The target was hydroxymyristoyl-ACP dehydratase from Myxococcota.

Target sequence: MHSLLKNLPHEGPMLFLDDVEEVSWSTIRTRTTFGPDFLMVHEGAVSPLVVLELFAQSAAALMAHRQAKTDRPDVSGFLLGARKLDVHVDAFAVGDVVRTEAEEKWGAGALAQFDCRCFLGDRLVAEGAINVAAGSL

Starting minibinder: RPSFITLASLVYKMIKRGKTLTRKEIKKLIKKLMKEYGMEIDEEEIELSLKYIVEFHKTASENLGIKYEAKQ

The predicted pose of the binder on its target:
């Protein structure tokens, strides 16, 4: 498991990211396997709305990566809402492996916006945008 | 150290403590956090996030074996 994921505040079953495959200053790509014990499995399938959490946790990992590279005081952030979501599957199956890409498009003060995509193999299965607010919890 | 948490993770912590939230309580929480962080309140964005969090609350509670009573 990539060390960046160990720095996230998510408890074991709530950490949806299995690995970070690539990370740069403004982009990240993560991987998730929907195993049989995945928290959001229901009747052998996973709702595609789960990608919002994959987007949010991927953005959180990118923000943690950037924070670790600075001498700034510690800053906590909060991933609140989706600006949009387009989904191109009805559900994910147990055993599916998805890759999530998040890119920060802009940030101003305590706010940032991320464009995100989710892939099943080479297939784009979801895309959207999320907002992140930084501040103390 | 820096910490970036998701709304679903906060709800997960509440589920683990045996607390259930109604749809209205979840919506109020989202609006409170958006206002606290100076985010523009957009009803369509709130409804999208709310749809996900309500589904998360139900499914996660069921899979953790925790009694669930969501009300509109």
């Amino acid at each position: 498991m990539h060390s960046l994921l160990k720095n996230l505040p998510h408890e074991g079953p709530m950490l949806f990211l299995d690995d970070v495959e690539e990370v740069s200053w403004s982009t990240i790509r993560t991987r998730t396997t929907f195993g049989p014990d995945f928290l959001m499995v229901h009747e052998g399938a996973v709702s595609p709305l789960v990608v919002l959490e994959l987007f949010a946790q991927s953005a959180a990992a990118l923000m943690a990566h950037r924070q670790a590279k600075t001498d700034r005081p510690d800053v906590s952030g909060f991933l609140l809402g989706a600006r949009k979501l387009d989904v191109h599957v009805d559900a994910f199956a147990v055993g599916d492996v998805v890759r999530t890409e998040a890119e920060e498009k802009w940030g101003a003060g305590a706010l940032a916006q991320f464009d995100c995509r989710c892939f099943l193999g080479d297939r784009l299965v979801a895309e959207g945008a999320i907002n992140v607010a930084a501040g103390s919890l | 150290r820096p910490s970036f948490i998701t709304l679903a993770s906060l709800v997960y912590k509440m589920i683990k403590r045996g607390k259930t939230l109604t749809r209205k309580e979840i919506k109020k929480l989202i609006k409170k956090l958006m206002k606290e962080y100076g985010m523009e309140i957009d009803e369509e964005e709130i409804e999208l996030s709310l749809k996900y969090i309500v589904e998360f609350h139900k499914t996660a509670s069921e899979n953790l074996g925790i009694k669930y009573e969501a009300k509109q």

All structures and outcomes here were computed rather than measured, so each statement about binding is a prediction from a modeled interface.

## Mutant 1

With R1M, Y37F, F56I and A60L in the binder, predicted affinity fell. Binder Phe56 had covered target Met14, Leu39 and Met40, whereas isoleucine reached only Met40. Binder Phe37 and Leu60 both added contacts, so the shrunken hydrophobic cover at position 56 was the likeliest cost. The starting design stayed.

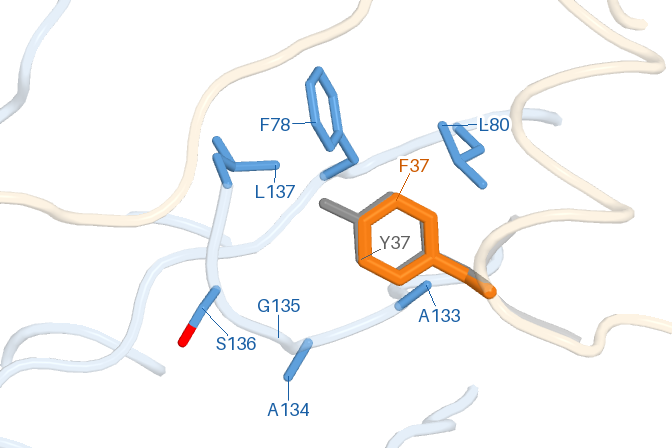
Y37F near target Phe78, Ala133 and Leu137, with the old side chain gray, the new one orange and target residues blue. Each close-up shows one of several predicted models, with close polar atoms joined by dashes; the description keeps to bonds found in a majority of the models.

## Mutant 2

R17K and Y52F outperformed the start in silico. Binder position 17 had no lasting target contact either way. Position 52, in the third helix, gave up a hydrogen bond to target Glu53 but still lay against Leu49, Leu52 and Glu53, and added Val50. This largely greasy patch may have suited a ring without a hydroxyl. Both changes were carried forward.

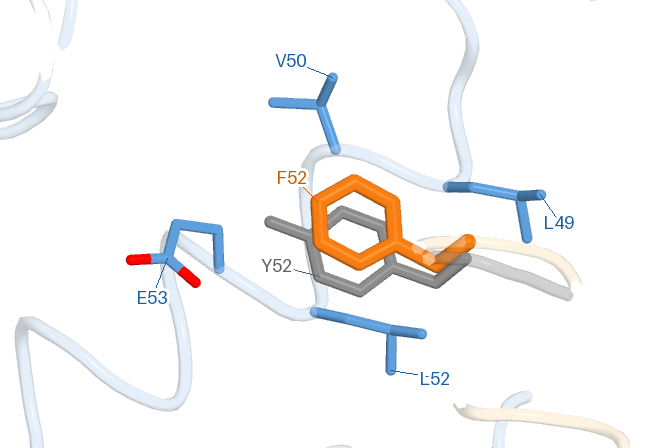
Y52F beside target Leu49, Val50, Leu52 and Glu53.

## Mutant 3

P2E, L48Q, S49N and F52M were predicted to bind far more weakly than the best design so far. Binder Leu48 had touched target Leu52, Ala82, Lys84 and Leu85; polar glutamine kept only Leu85. Binder Met52 also withdrew from target Leu52 and Glu53. The third helix had probably lost important packing, and the mutant was dropped.

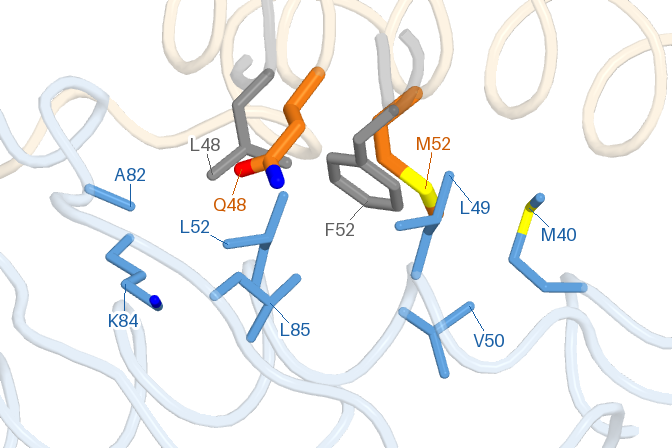
F52M and L48Q among target Leu49, Val50, Leu52 and Leu85.

## Mutant 4

Predicted affinity held about level with S3E and N63K. Binder position 3 still hydrogen-bonded to target Ser76 and Gly77 through its backbone, which needs no particular side chain. Binder Lys63, like asparagine, bonded to the backbone of target Leu39 and Val41. Neither change was kept.

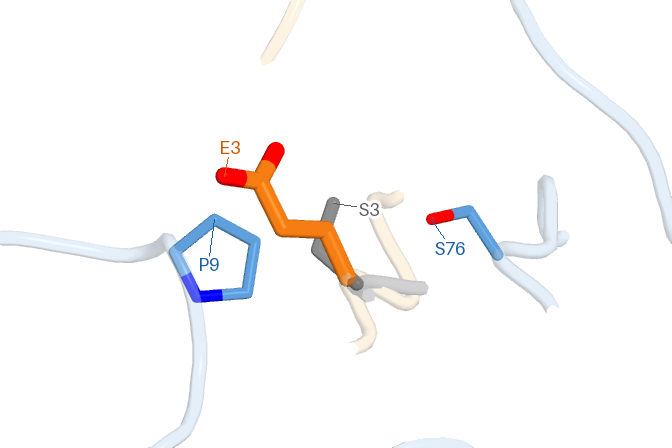
S3E next to target Pro9 and Ser76.

## Mutant 5

F4R, L7M, Y12N and L48M were computed to be strongly unfavorable. Binder Arg4 lost the ring's contacts with target Met63, Gly77 and Val132. Binder Asn12 no longer reached target Glu11 or Leu39, and Met48 held only target Leu85. Backbone bonds to target Gly77 and Leu79 also vanished. With losses so widespread, no single change could be blamed, and all were discarded.

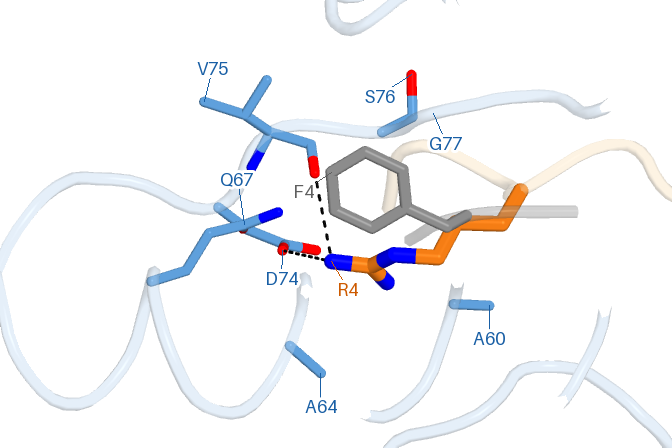
F4R near target Ala60, Val75, Ser76 and Gly77.

## Mutant 6

Predicted affinity rose with R1S, S9L, E45S and T59I. Binder Leu9, in the first helix, settled against target Pro9 and His10, which serine had not packed against. Binder Ile59 added target His42 to its Met40 contact. Binder Ser45 traded a salt bridge with target Arg83 for a bond to the Ala82 backbone. The added nonpolar packing plausibly outweighed the lost charge pair, and this became the best design so far.

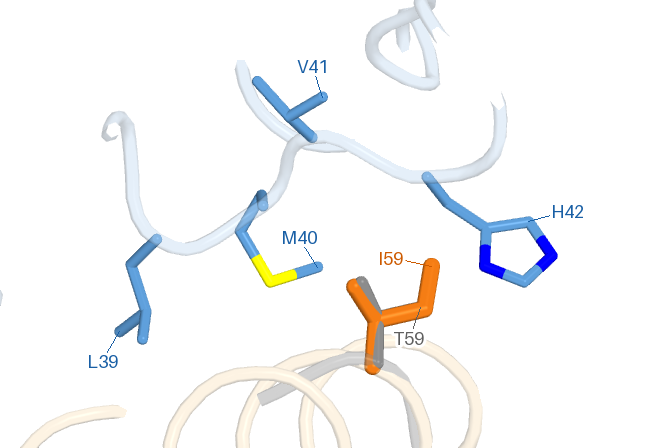
T59I beside target Met40 and His42.

## Mutant 7

The mutant carrying S3E, F4G, L7M and S49N was expected to be a stronger binder. Glycine gave up binder Phe4's packing around target Ala60, but the backbone pairing shifted, with binder Glu3 bonding to target Phe78 instead of Gly77. Binder Met7 rested on target Leu79, and Asn49 bonded to the target's Ala82 backbone.

Removing the ring may have let the binder's short strand reseat. The other three changes had each appeared in rejected mutants, suggesting that context mattered. All four were carried forward.

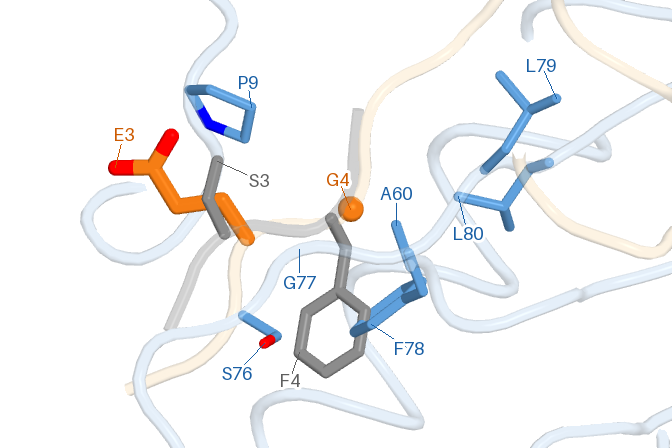
F4G and S3E near target Pro9, Ala60 and Phe78.

## Mutant 8

L9F, Y37Q, E55Q and L64Y underperformed the best design so far in silico. Binder Tyr37, in the second helix, had spanned target Phe78, Leu79 and Ala133 through Gly135; glutamine retained only Ala133. Binder Tyr64 merely grazed target Leu39, while positions 9 and 55 kept their partners. Lost hydrophobic contact seemed the likely cause, and nothing was retained.

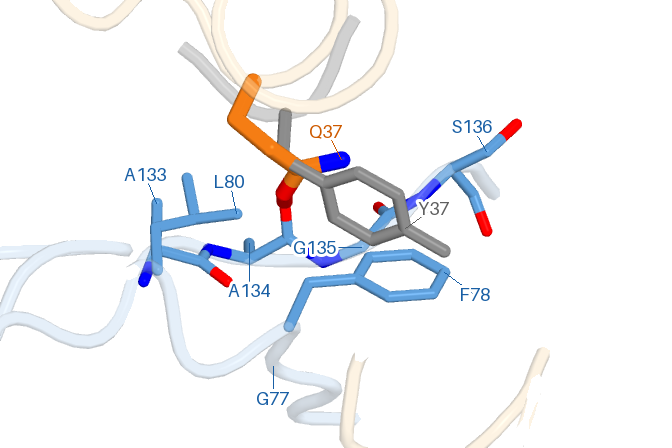
Y37Q near target Phe78, Ala133, Ala134 and Gly135.

## Mutant 9

Y37E and L48I were predicted to bind more weakly. Binder Glu37 touched only target Leu79 and Leu137, and a carboxylate is a poor substitute for a ring on nonpolar surface. Binder Ile48 lost target Ala82 and Leu85, hinting that shape mattered there as well as hydrophobicity. The pair was set aside.

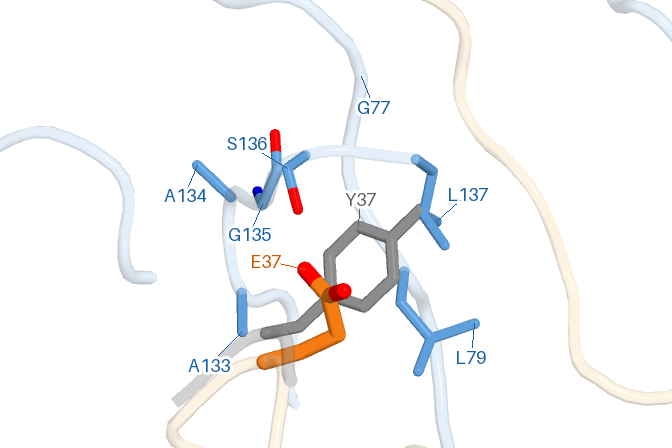
Y37E near target Leu79, Ala133 and Leu137.

## Mutant 10

Predicted affinity fell with A8V, K51R, F52I and E55M. Binder Ile52 no longer reached target Glu53, Arg51 slipped away from target Leu49, and Met55 replaced a hydrogen bond to target Ser47 with packing. New contacts from binder Val8 to target Met14 and Glu53 apparently did not compensate, so the changes were dropped.

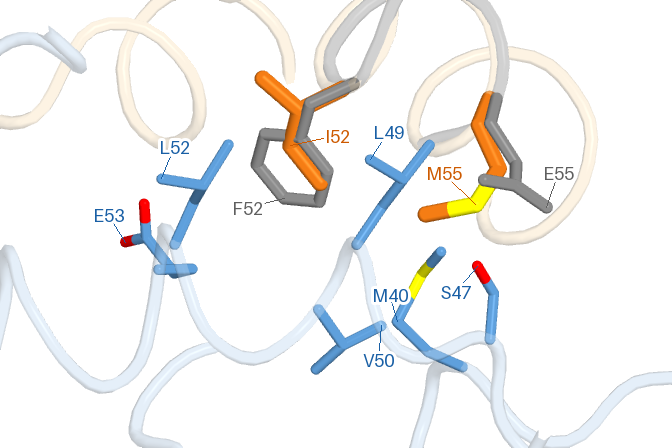
F52I and E55M near target Ser47, Leu49, Leu52 and Glu53.

## Mutant 11

E3L and E55R were computed to be roughly neutral. Binder Leu3 preserved the packing on target Pro9 and the backbone bond to Phe78. Binder Arg55 touched target Ser47 without hydrogen-bonding, while binder Asp42 gained a salt bridge to target Arg83. Both positions appeared tolerant, and the best design so far stood.

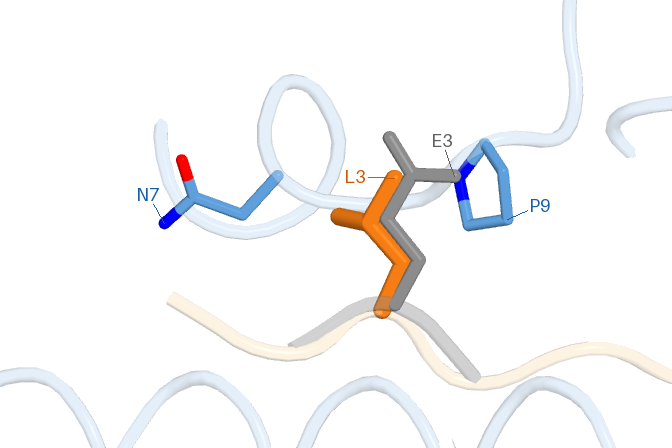
E3L beside target Asn7 and Pro9.

## Mutant 12

With P2V, N49D, F52R and F56H, predicted affinity fell steeply. The binder could not be placed reliably, leaving no new contacts to interpret. Its Phe52 and Phe56 had covered target leucines and methionines, so charged or polar replacements probably suited those sites poorly. The mutant was rejected.

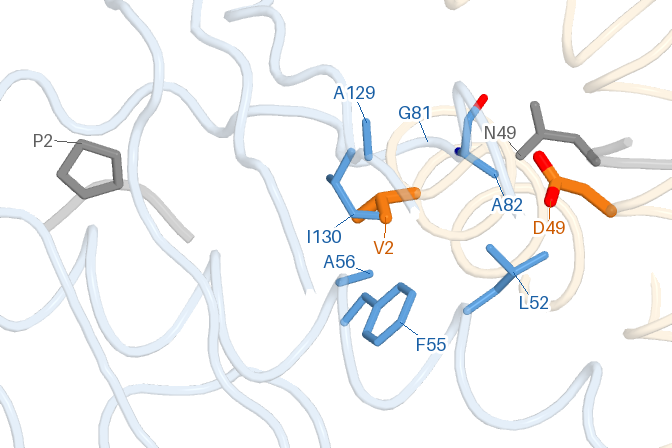
P2V and N49D laid onto the earlier design's pose, with target Leu52, Gly81 and Ala82.

## Mutant 13

E3I, N49E, F56Y and N63E were expected to make a much weaker binder, and they were not kept. Again no trustworthy pose emerged. Binder Asn49 and Asn63 had both bonded to target backbone, and glutamate cannot donate a hydrogen bond to a carbonyl. The added hydroxyl at binder position 56 was another possible cost.

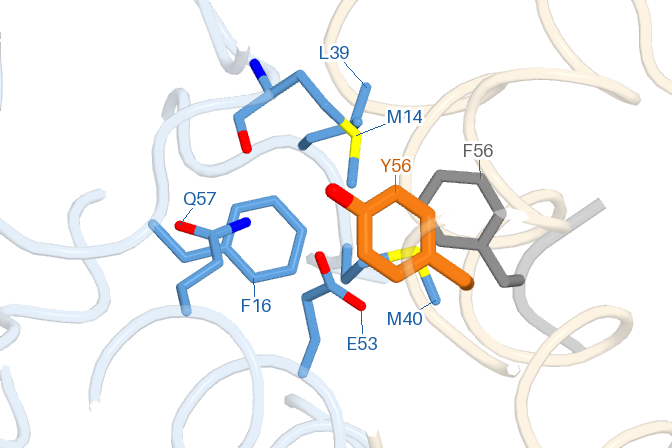
F56Y laid onto the earlier design's pose, near target Met14, Leu39 and Met40.

## Mutant 14

T6E and N49G underperformed by a wide margin in silico. Binder Thr6, on the short strand, had hydrogen-bonded to target His10 and Glu53. Glutamate kept the His10 bond but put negative charge beside Glu53, a probable repulsion. Binder Gly49 lost its hold on target Ala82, and binder Glu3 came unpaired from target Phe78. Both changes were discarded.

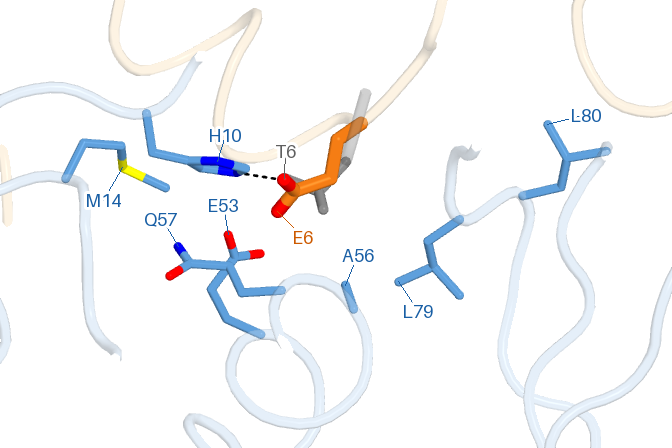
T6E among target His10, Glu53 and Ala56.

## Mutant 15

S1L, N49L, F56A and N63Y were computed to be highly unfavorable. The pose was too uncertain to explain the result. Alanine could hardly fill the space of binder Phe56, however, and leucine could not reproduce binder Asn49's hydrogen bond. None of the changes was adopted.

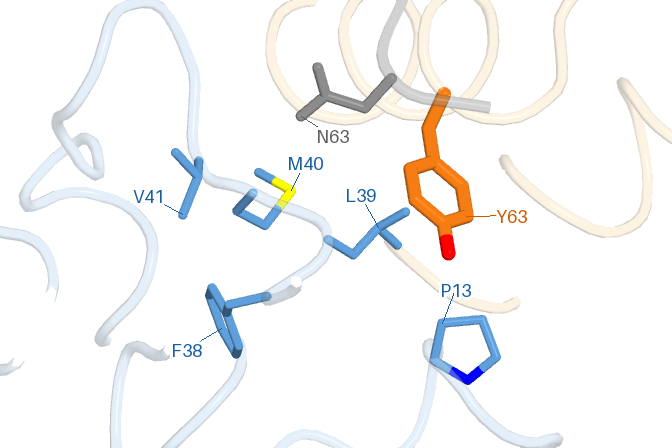
N63Y near target Phe38, Leu39 and Val41.

## Mutant 16

The mutant with G4Q, I5P, I41E and L50A was predicted to bind more weakly. Binder Ile5 had paired with the backbone of target Phe78 and Leu80; proline, which lacks an amide hydrogen, kept only the Leu80 bond. That may have outweighed new contacts, including binder Gln4 against target Ala60. Binder positions 41 and 50 stayed clear of the target. The mutant was dropped.

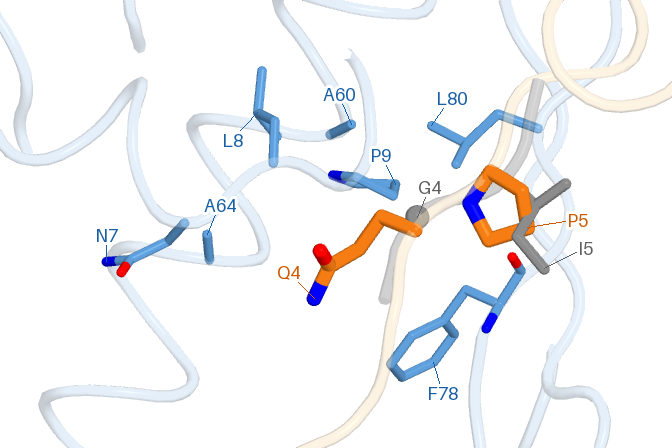
G4Q and I5P near target Ala60, Phe78 and Leu80.

## What the predictions favored

Mutant 7 was the overall best, with a confidently modeled interface and far higher predicted affinity than the start. It carried R1S, S3E, F4G, L7M, S9L, R17K, E45S, S49N, Y52F and T59I.

Final sequence: SPEGITMALLVYKMIKKGKTLTRKEIKKLIKKLMKEYGMEIDEESIELNLKFIVEFHKIASENLGIKYEAKQ

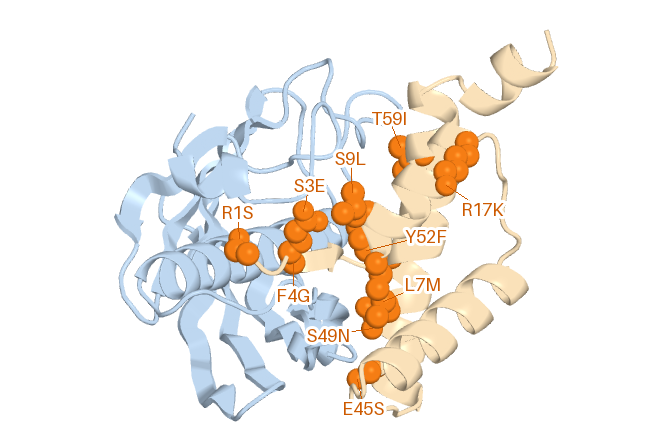
The final complex, with the target pale blue, the binder pale orange and side chains that differ from the start as orange spheres.

Changes always came in groups, so preferences at single positions remained inferences. The predictions favored a short binder strand paired with target Phe78 and Leu80, with glycine at position 4, a free backbone amide at 5, and small, polar Thr6 between target His10 and Glu53.

Around that strand they favored hydrophobic cover: binder Phe52 and Leu48 over target Leu52 and its neighbors, Phe56 over target Met14, Leu39 and Met40, and an aromatic ring at 37 over target Phe78 and Ala133. Binder Leu9, Tyr12, Met39 and Ile59 extended this packing. Hydrogen-bond donors at binder positions 49 and 63 suited the target backbone at Ala82 and at Leu39 and Val41, while positions 3 and 55 allowed more variety.

The predictions argued against negative charge beside target Glu53, proline in the pairing strand, reshaping binder Leu48, and smaller or more polar side chains in place of the binder's rings at 37, 52 and 56.